Client: The target is a BrnT family toxin from Rhizobiaceae. Its site combines the N-terminal strand, a nearby helix, and adjoining strands and loops.

Target sequence: MRIVFDEIKRRSNIQKHGYDFDLIEHSFFVAARIFEAKQGRKVAIGPIGPNLISVIFVPLGREGLSVLSMRRASKKERRAYGIV

Starting minibinder: MRVKNLNISKFELMLLKLEYYKKEAKKKGIESDEEKIEFYREELRKHYGFFFGPEEIEKIIDKIIKRLKQ

Predicted complex (target, then binder):
């Protein structure tokens, strides 16, 4: 699997949300739960350290993910992940 | 544009993810092998059907289920 992202978007995400796309490892996806979002987007919700994180992405080919955003999970997203 | 390799295939990710589903089945009190298998199928389709596509997710599910029966 590969993640794909724009360097400008990576830097913007750090400034806006404090999270770097380079922190994403396969272990995140192992622990994550993936949900449908609007406009063909997907949301992977899972822990990174003490925080529950949302990674917004679209599939890119068979083994790729185009990462659009990375931020703390919203209250709604935490409910979807944590209460099972 | 940047590419980061996660050093795992989609299939390998699903094998590791299966351990999480086993823990969830135990928490939910799902005990019979048939109920466990159905729980795993539903969770994989629900959360990963779009990730693999409809034909590929069914093939992956079948491979995973075969490993559980062996």
């Amino acid at each position: 699997m590969r993640i794909v992202f724009d360097e400008i978007k990576r830097r913007s995400n750090i400034q806006k949300h404090g999270y770097d796309f380079d922190l994403i490892e396969h272990s995140f996806f192992v622990a994550a739960r993936i949900f449908e979002a609007k406009q063909g987007r997907k949301v992977a919700i899972g822990p990174i350290g003490p925080n529950l994180i949302s990674v917004i992405f679209v599939p890119l080919g068979r083994e790729g993910l185009s990462v659009l955003s990375m931020r703390r999970a919203s209250k709604k997203e935490r409910r979807a992940y944590g209460i099972v | 544009m940047r590419v980061k390799n996660l050093n795992i295939s989609k299939f390998e990710l699903m094998l590791l993810k299966l351990e999480y589903y086993k823990k969830e089945a135990k928490k939910k009190g799902i005990e019979s092998d048939e109920e466990k298998i159905e729980f795993y199928r539903e969770e994989l389709r629900k959360h990963y059907g779009f990730f693999f596509g409809p034909e590929e997710i069914e093939k992956i599910i079948d491979k995973i289920i075969k490993r559980l029966k062996q």

Consultant: Structures and binding effects here are all computed, and none has been checked by experiment. Every swap is in the binder, and each variant is compared with the current lead, initially the starting design.

Client: What do p.Lys4Pro, p.Lys17His and p.Glu43Lys do?

Consultant: Predicted binding is far weaker, with no reliable pose. The binder's Lys4 pairs backbones with target Ile3 and forms a salt bridge to target Glu25. Proline lacks both the amide hydrogen and the charge, though the other swaps may contribute.

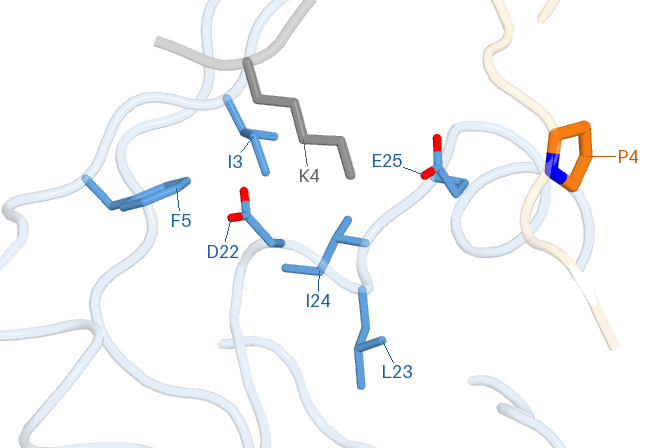
The p.Lys4Pro swap on the earlier pose, old side chain gray and new orange, with target residues including Ile3 and Glu25 in blue. Dashes in these pictures mark polar contacts in a single prediction; the text goes by what most predictions agree on, which may be fewer bonds.

Client: And p.Tyr48Phe with p.Phe50Pro, in the second helix?

Consultant: Predicted binding is essentially unchanged. Binder position 48 loses target Ile34, while the proline meets target Ile34, Phe35 and Glu36 and hydrogen-bonds through its backbone to Lys42. Gains and losses may cancel; neither swap is kept.

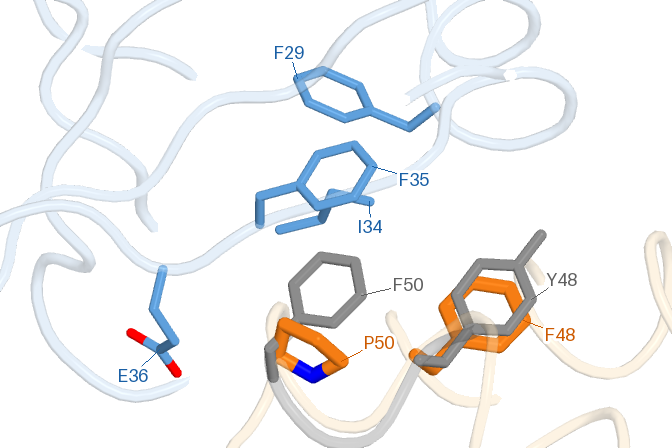
Swaps p.Tyr48Phe and p.Phe50Pro near target Ile34 and Glu36, the old binder overlaid on the new pose.

Client: How about p.Lys10Asn and p.His47Lys?

Consultant: That ranks far worse and cannot be placed confidently. In the lead, binder Lys10 contacts target Met1, Arg62 and Glu63, and binder His47 touches target Phe35. Disturbing either patch could be responsible.

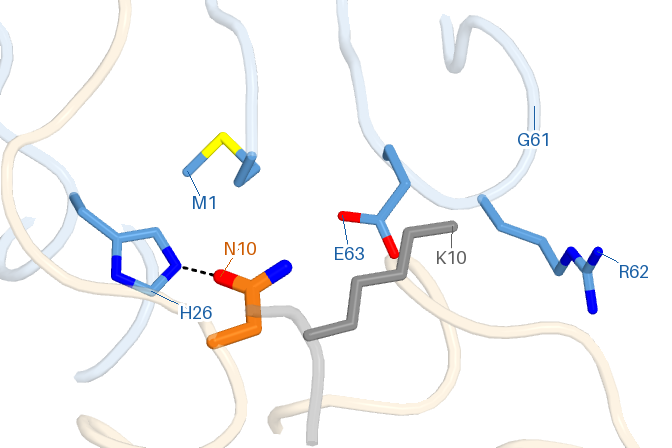
The p.Lys10Asn swap beside target Met1, Arg62 and Glu63.

Client: What about p.Leu6Met with p.Phe51Ile?

Consultant: The predicted effect is strongly negative, leaving the pose uncertain. The binder's loop residue Leu6 nestles among target Met1, Ile3, Glu25, His26 and Phe29; its Phe51 meets target Met1, Phe57 and Leu65. Both replacements are hydrophobic, so shape probably matters too.

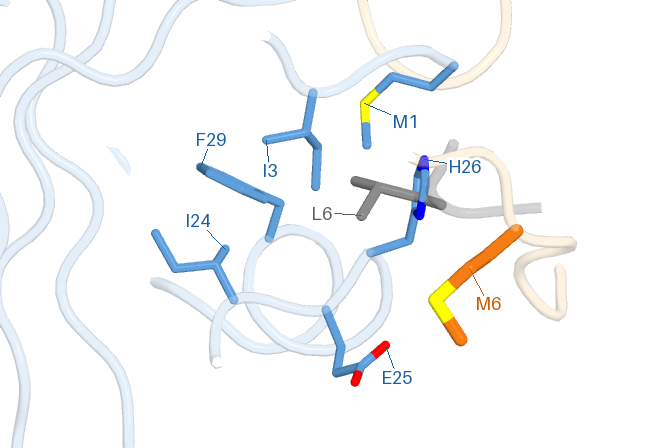
The p.Leu6Met swap among target Ile3, His26 and Phe29.

Client: And p.Leu13Glu plus p.Leu16Lys, in the first helix?

Consultant: Predicted binding is greatly reduced, without a dependable pose. Both leucines cover target Val30, and binder Leu13 also reaches target Met1 and Phe29. Charges probably suit this greasy patch poorly.

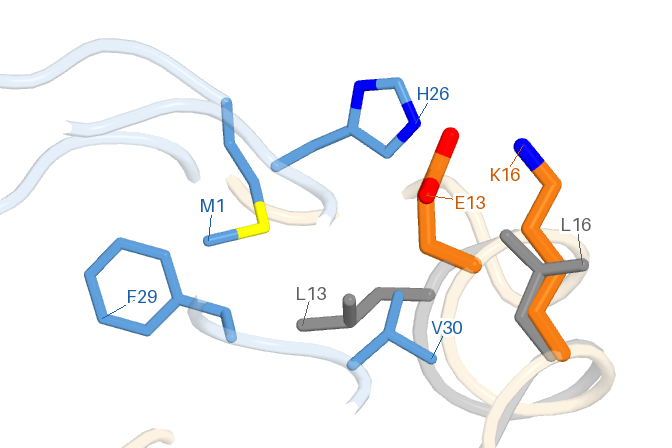
Swaps p.Leu13Glu and p.Leu16Lys on the earlier pose, by target Phe29 and Val30.

Client: What comes of p.Arg2Met, p.Asn5Tyr and p.Ser9Tyr?

Consultant: The variant is far inferior by the score, with no convincing placement. Methionine cannot keep binder Arg2's salt bridge to target Asp22, and the tyrosines add bulk at the interface's fringe. Any of these could hurt.

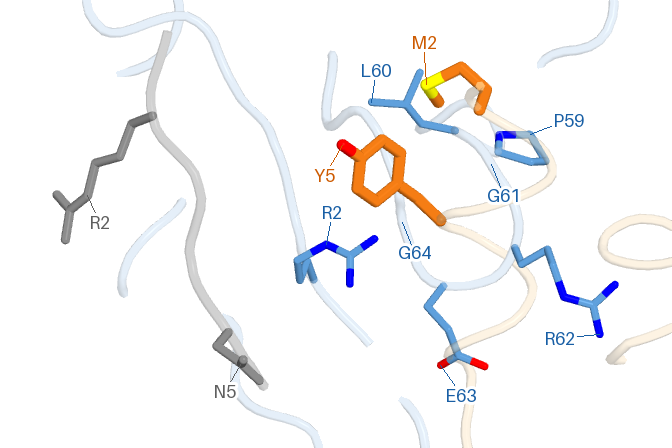
Swaps p.Arg2Met and p.Asn5Tyr on the earlier pose, with target Arg2, Arg62 and Glu63.

Client: How do p.Tyr20Gln and p.Tyr48Phe fare?

Consultant: They rank level with the current lead, which stays. The glutamine only grazes target Val30 and Ala31, and the phenylalanine again loses target Ile34, apparently at little cost.

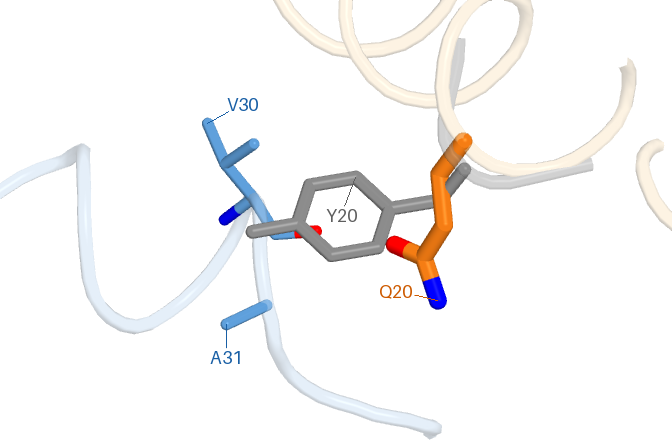
The p.Tyr20Gln swap near target Val30 and Ala31.

Client: And p.Leu13Gln with p.Phe50Trp?

Consultant: Predicted binding is much weaker, and the pose is unresolved. A polar group facing target Met1, Phe29 and Val30 may be unfavorable, but so may a larger ring by target Glu36.

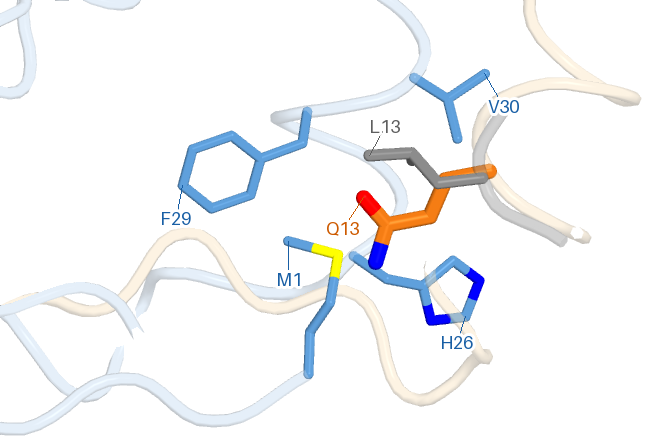
The p.Leu13Gln swap on the earlier pose, facing target Met1, Phe29 and Val30.

Client: What about p.Ser9Thr and p.Lys10Ile?

Consultant: Predicted binding is stronger, making this the current lead. The threonine, like the serine, hardly engages the target. The isoleucine gives up target Arg62 but retains Met1 and the backbone hydrogen bond to Glu63. A nonpolar side chain may suit that methionine while removing a positive charge near the arginine, although neither swap is isolated. Elsewhere, binder Phe50 trades target Glu36 for Phe57 and Pro59.

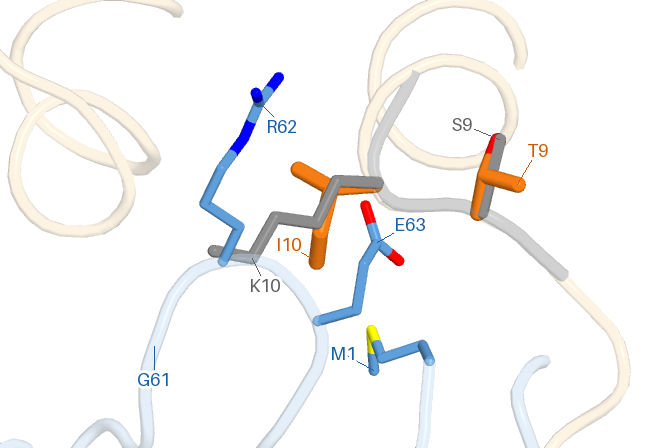
Swaps p.Ser9Thr and p.Lys10Ile beside target Met1, Arg62 and Glu63.

Client: How about p.Tyr20Ala with p.His47Lys?

Consultant: It ranks far worse, with no trustworthy pose. In this lead, binder Tyr20 covers target Val30 and Ala31, and binder His47 lies against target Arg33 and Ile34. Alanine would remove that cover, and lysine might repel the arginine.

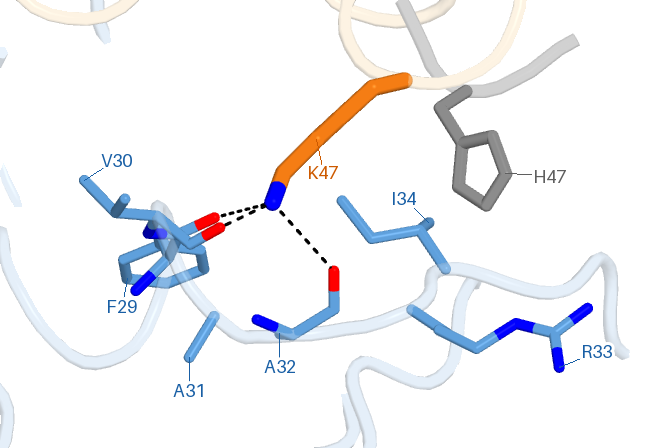
The p.His47Lys swap near target Arg33 and Ile34.

Client: And p.Ile10Asp plus p.Glu24Met?

Consultant: Predicted binding is sharply reduced, and placement is uncertain. Aspartate would put a negative charge beside target Met1 and Glu63. That seems the likelier cause, since binder Glu24 only brushes target Arg33.

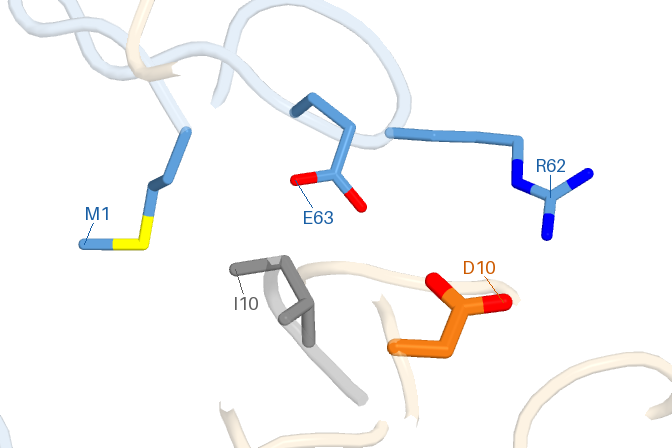
The p.Ile10Asp swap on the earlier pose, by target Met1 and Glu63.

Client: What do p.Tyr48Phe and p.Phe52Tyr do?

Consultant: The predicted effect is about neutral, so the lead stands. Binder position 48 loses only glancing contacts, and either ring at 52 rests against target Arg62.

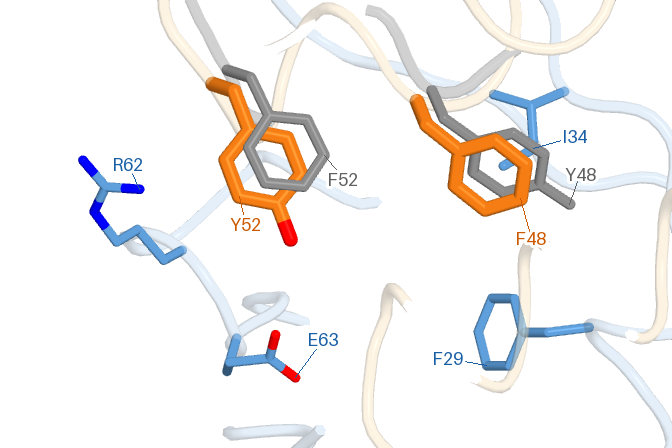
Swaps p.Tyr48Phe and p.Phe52Tyr with target Phe29, Ile34 and Arg62.

Client: And p.Met1Gln, p.Tyr21Leu and p.Phe50Pro together?

Consultant: That variant is superior by the score and becomes the current lead. The glutamine keeps target Val4 but loses Phe5, binder position 21 has no steady contact either way, and the proline retains only target Lys42. Binder Phe51 exchanges target Leu65 for Pro59. These contacts, mostly losses, do not explain the gain.

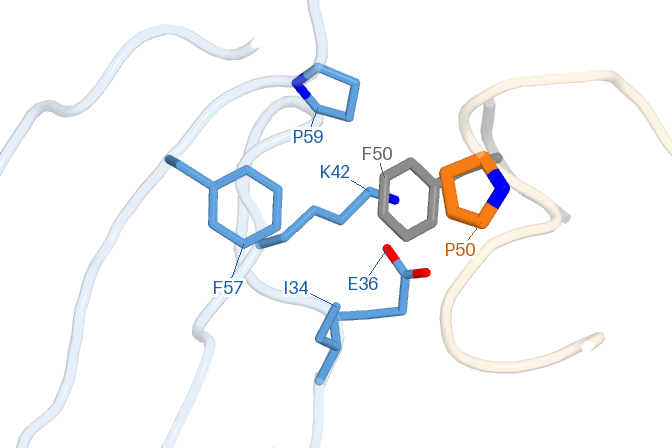
The p.Phe50Pro swap among target Ile34, Lys42 and Phe57.

Client: How do p.Leu6Val and p.Phe51Gln fare?

Consultant: Predicted binding is far weaker, with no settled pose. Valine may underfill the space by target Ile3 and Phe29, while glutamine removes a ring from target Met1, Pro59 and Arg62.

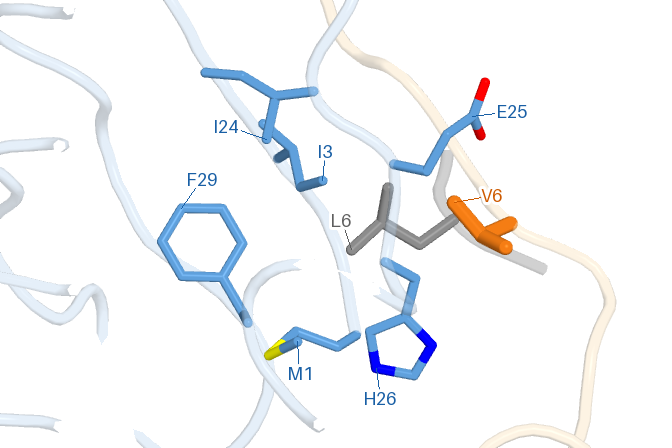
The p.Leu6Val swap amid target Ile3, His26 and Phe29.

Client: What about p.Val3Ile with p.Lys17Gly?

Consultant: The predicted effect is strongly negative. Isoleucine touches target Arg2 just as valine does. Glycine loses the lysine's hydrogen bonds to the target backbone at Val30 and Ala32, scarcely reaches Val30, and may loosen the binder's first helix, making it the likelier cause.

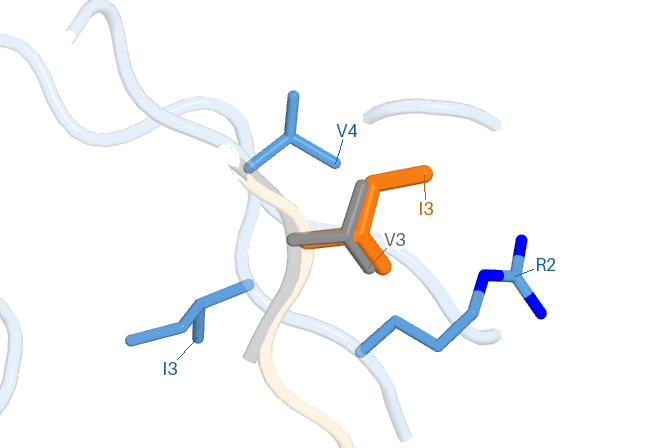
The p.Val3Ile swap alongside target Arg2, Ile3 and Val4.

Client: And p.Val3Glu with p.His47Asp?

Consultant: They rank about the same and are not kept. The glutamate gains a salt bridge to target Arg2. The aspartate hydrogen-bonds to the target backbone at Ile34 rather than Ala32 and loses contact with Arg33, perhaps an even trade overall.

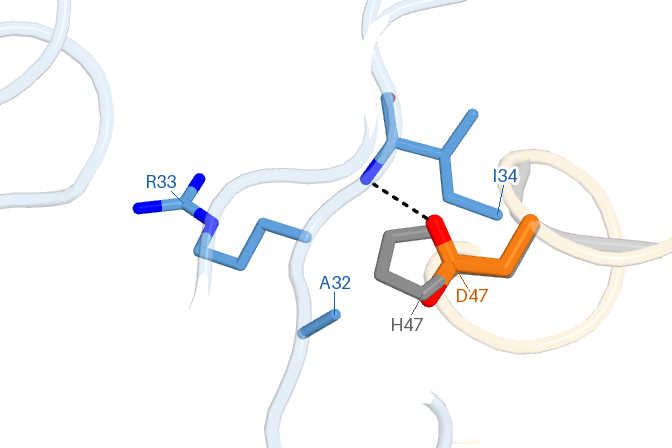
The p.His47Asp swap beside target Ala32, Arg33 and Ile34.

Client: What comes of p.Lys17Val and p.Phe51Trp?

Consultant: Predicted binding is greatly improved, and this becomes the current lead. Valine stays against target Val30 without the lysine's hydrogen bonds. Where phenylalanine meets target Met1, Pro59 and Arg62, tryptophan spans Met1, Phe29, Ile34, Phe57, Pro59 and Leu65. Its larger ring plausibly fills this hydrophobic pocket better, though the swaps' effects cannot be separated. Binder His47 also gains hydrogen bonds to target Arg33 and Ile34.

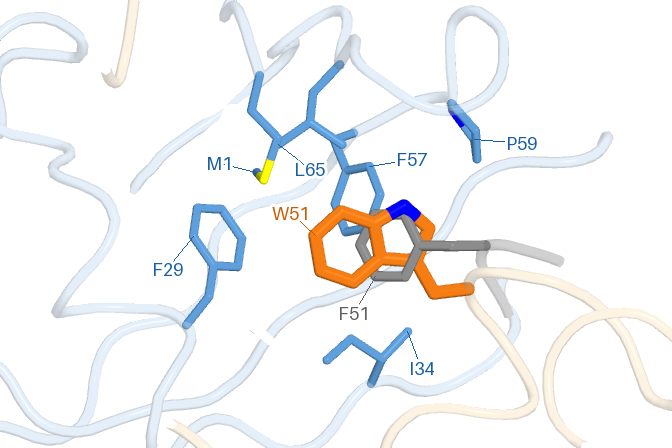
The p.Phe51Trp swap among target Phe29, Ile34, Phe57 and Leu65, the old binder overlaid on the new pose.

Client: How about p.Arg2Ala, p.Leu6Ile and p.Leu16Val?

Consultant: That ranks far worse and lacks a credible pose. Alanine cannot form the salt bridge to target Asp22, and the beta-branched replacements may fit poorly against target Ile3 and Val30.

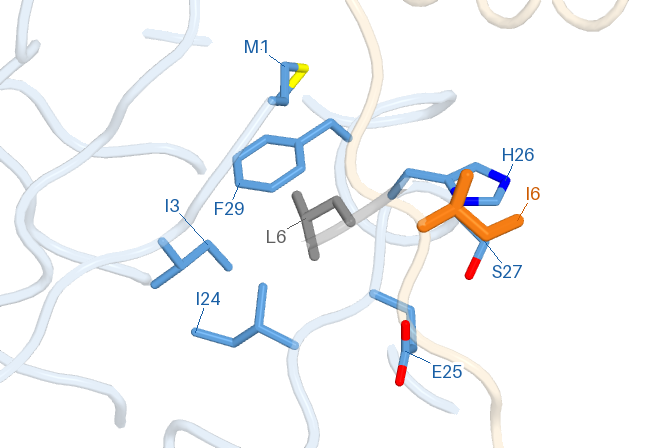
The p.Leu6Ile swap on the earlier pose, near target Met1, Ile3 and His26.

Client: And p.Arg2Gln with p.Leu6Met?

Consultant: Predicted binding is much reduced, again without reliable placement. Glutamine removes a like charge near target Arg10 but also the pairing with Asp22, while methionine may disturb the fit against target Ile3 and His26.

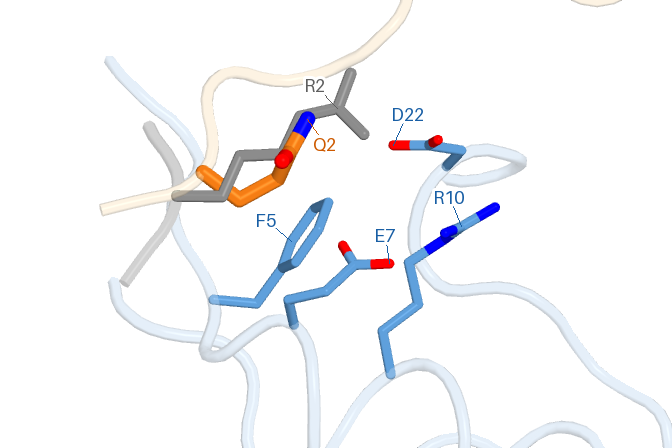
The p.Arg2Gln swap with target Phe5, Arg10 and Asp22.

Client: Which design is best overall?

Consultant: The one carrying p.Met1Gln, p.Ser9Thr, p.Lys10Ile, p.Lys17Val, p.Tyr21Leu, p.Phe50Pro and p.Phe51Trp. It ranks far better than the start, and its interface is confidently predicted.

Its sequence: QRVKNLNITIFELMLLVLEYLKKEAKKKGIESDEEKIEFYREELRKHYGPWFGPEEIEKIIDKIIKRLKQ

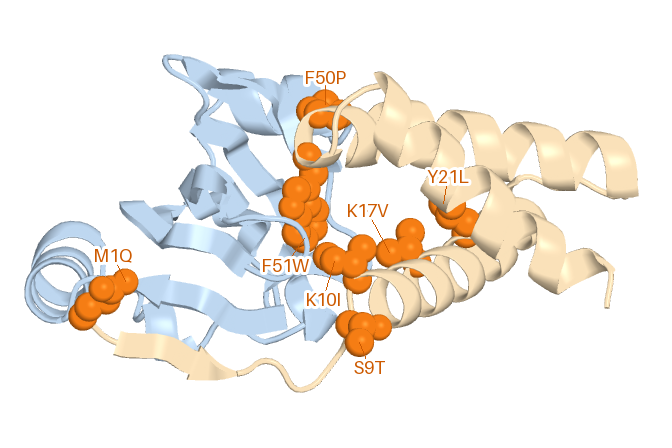
The final complex, target pale blue and binder pale orange, with side chains that differ from the start as orange spheres.

Client: So what does this target want from a binder?

Consultant: The predictions favor a strand and loop that pair backbones with target Met1, Ile3 and Phe5, with positive side chains at binder positions 2 and 4 facing target Asp22 and Glu25. They favor leucine at binder position 6: every variant replacing it ranks far worse, though each carries other swaps.

They also favor a nonpolar helix face, with binder Ile10, Leu13, Leu16, Val17 and Tyr20 covering the target around Met1, Phe29 and Val30, and a large aromatic, binder Trp51, in the pocket by target Ile34, Phe57 and Leu65. Binder positions 3, 48 and 52 appear more tolerant.

As far as combined swaps can show, the things to avoid in the binder are proline in the pairing strand, polar or charged residues at 13, 16 and 51, aspartate at 10, glycine at 17 and lysine at 47.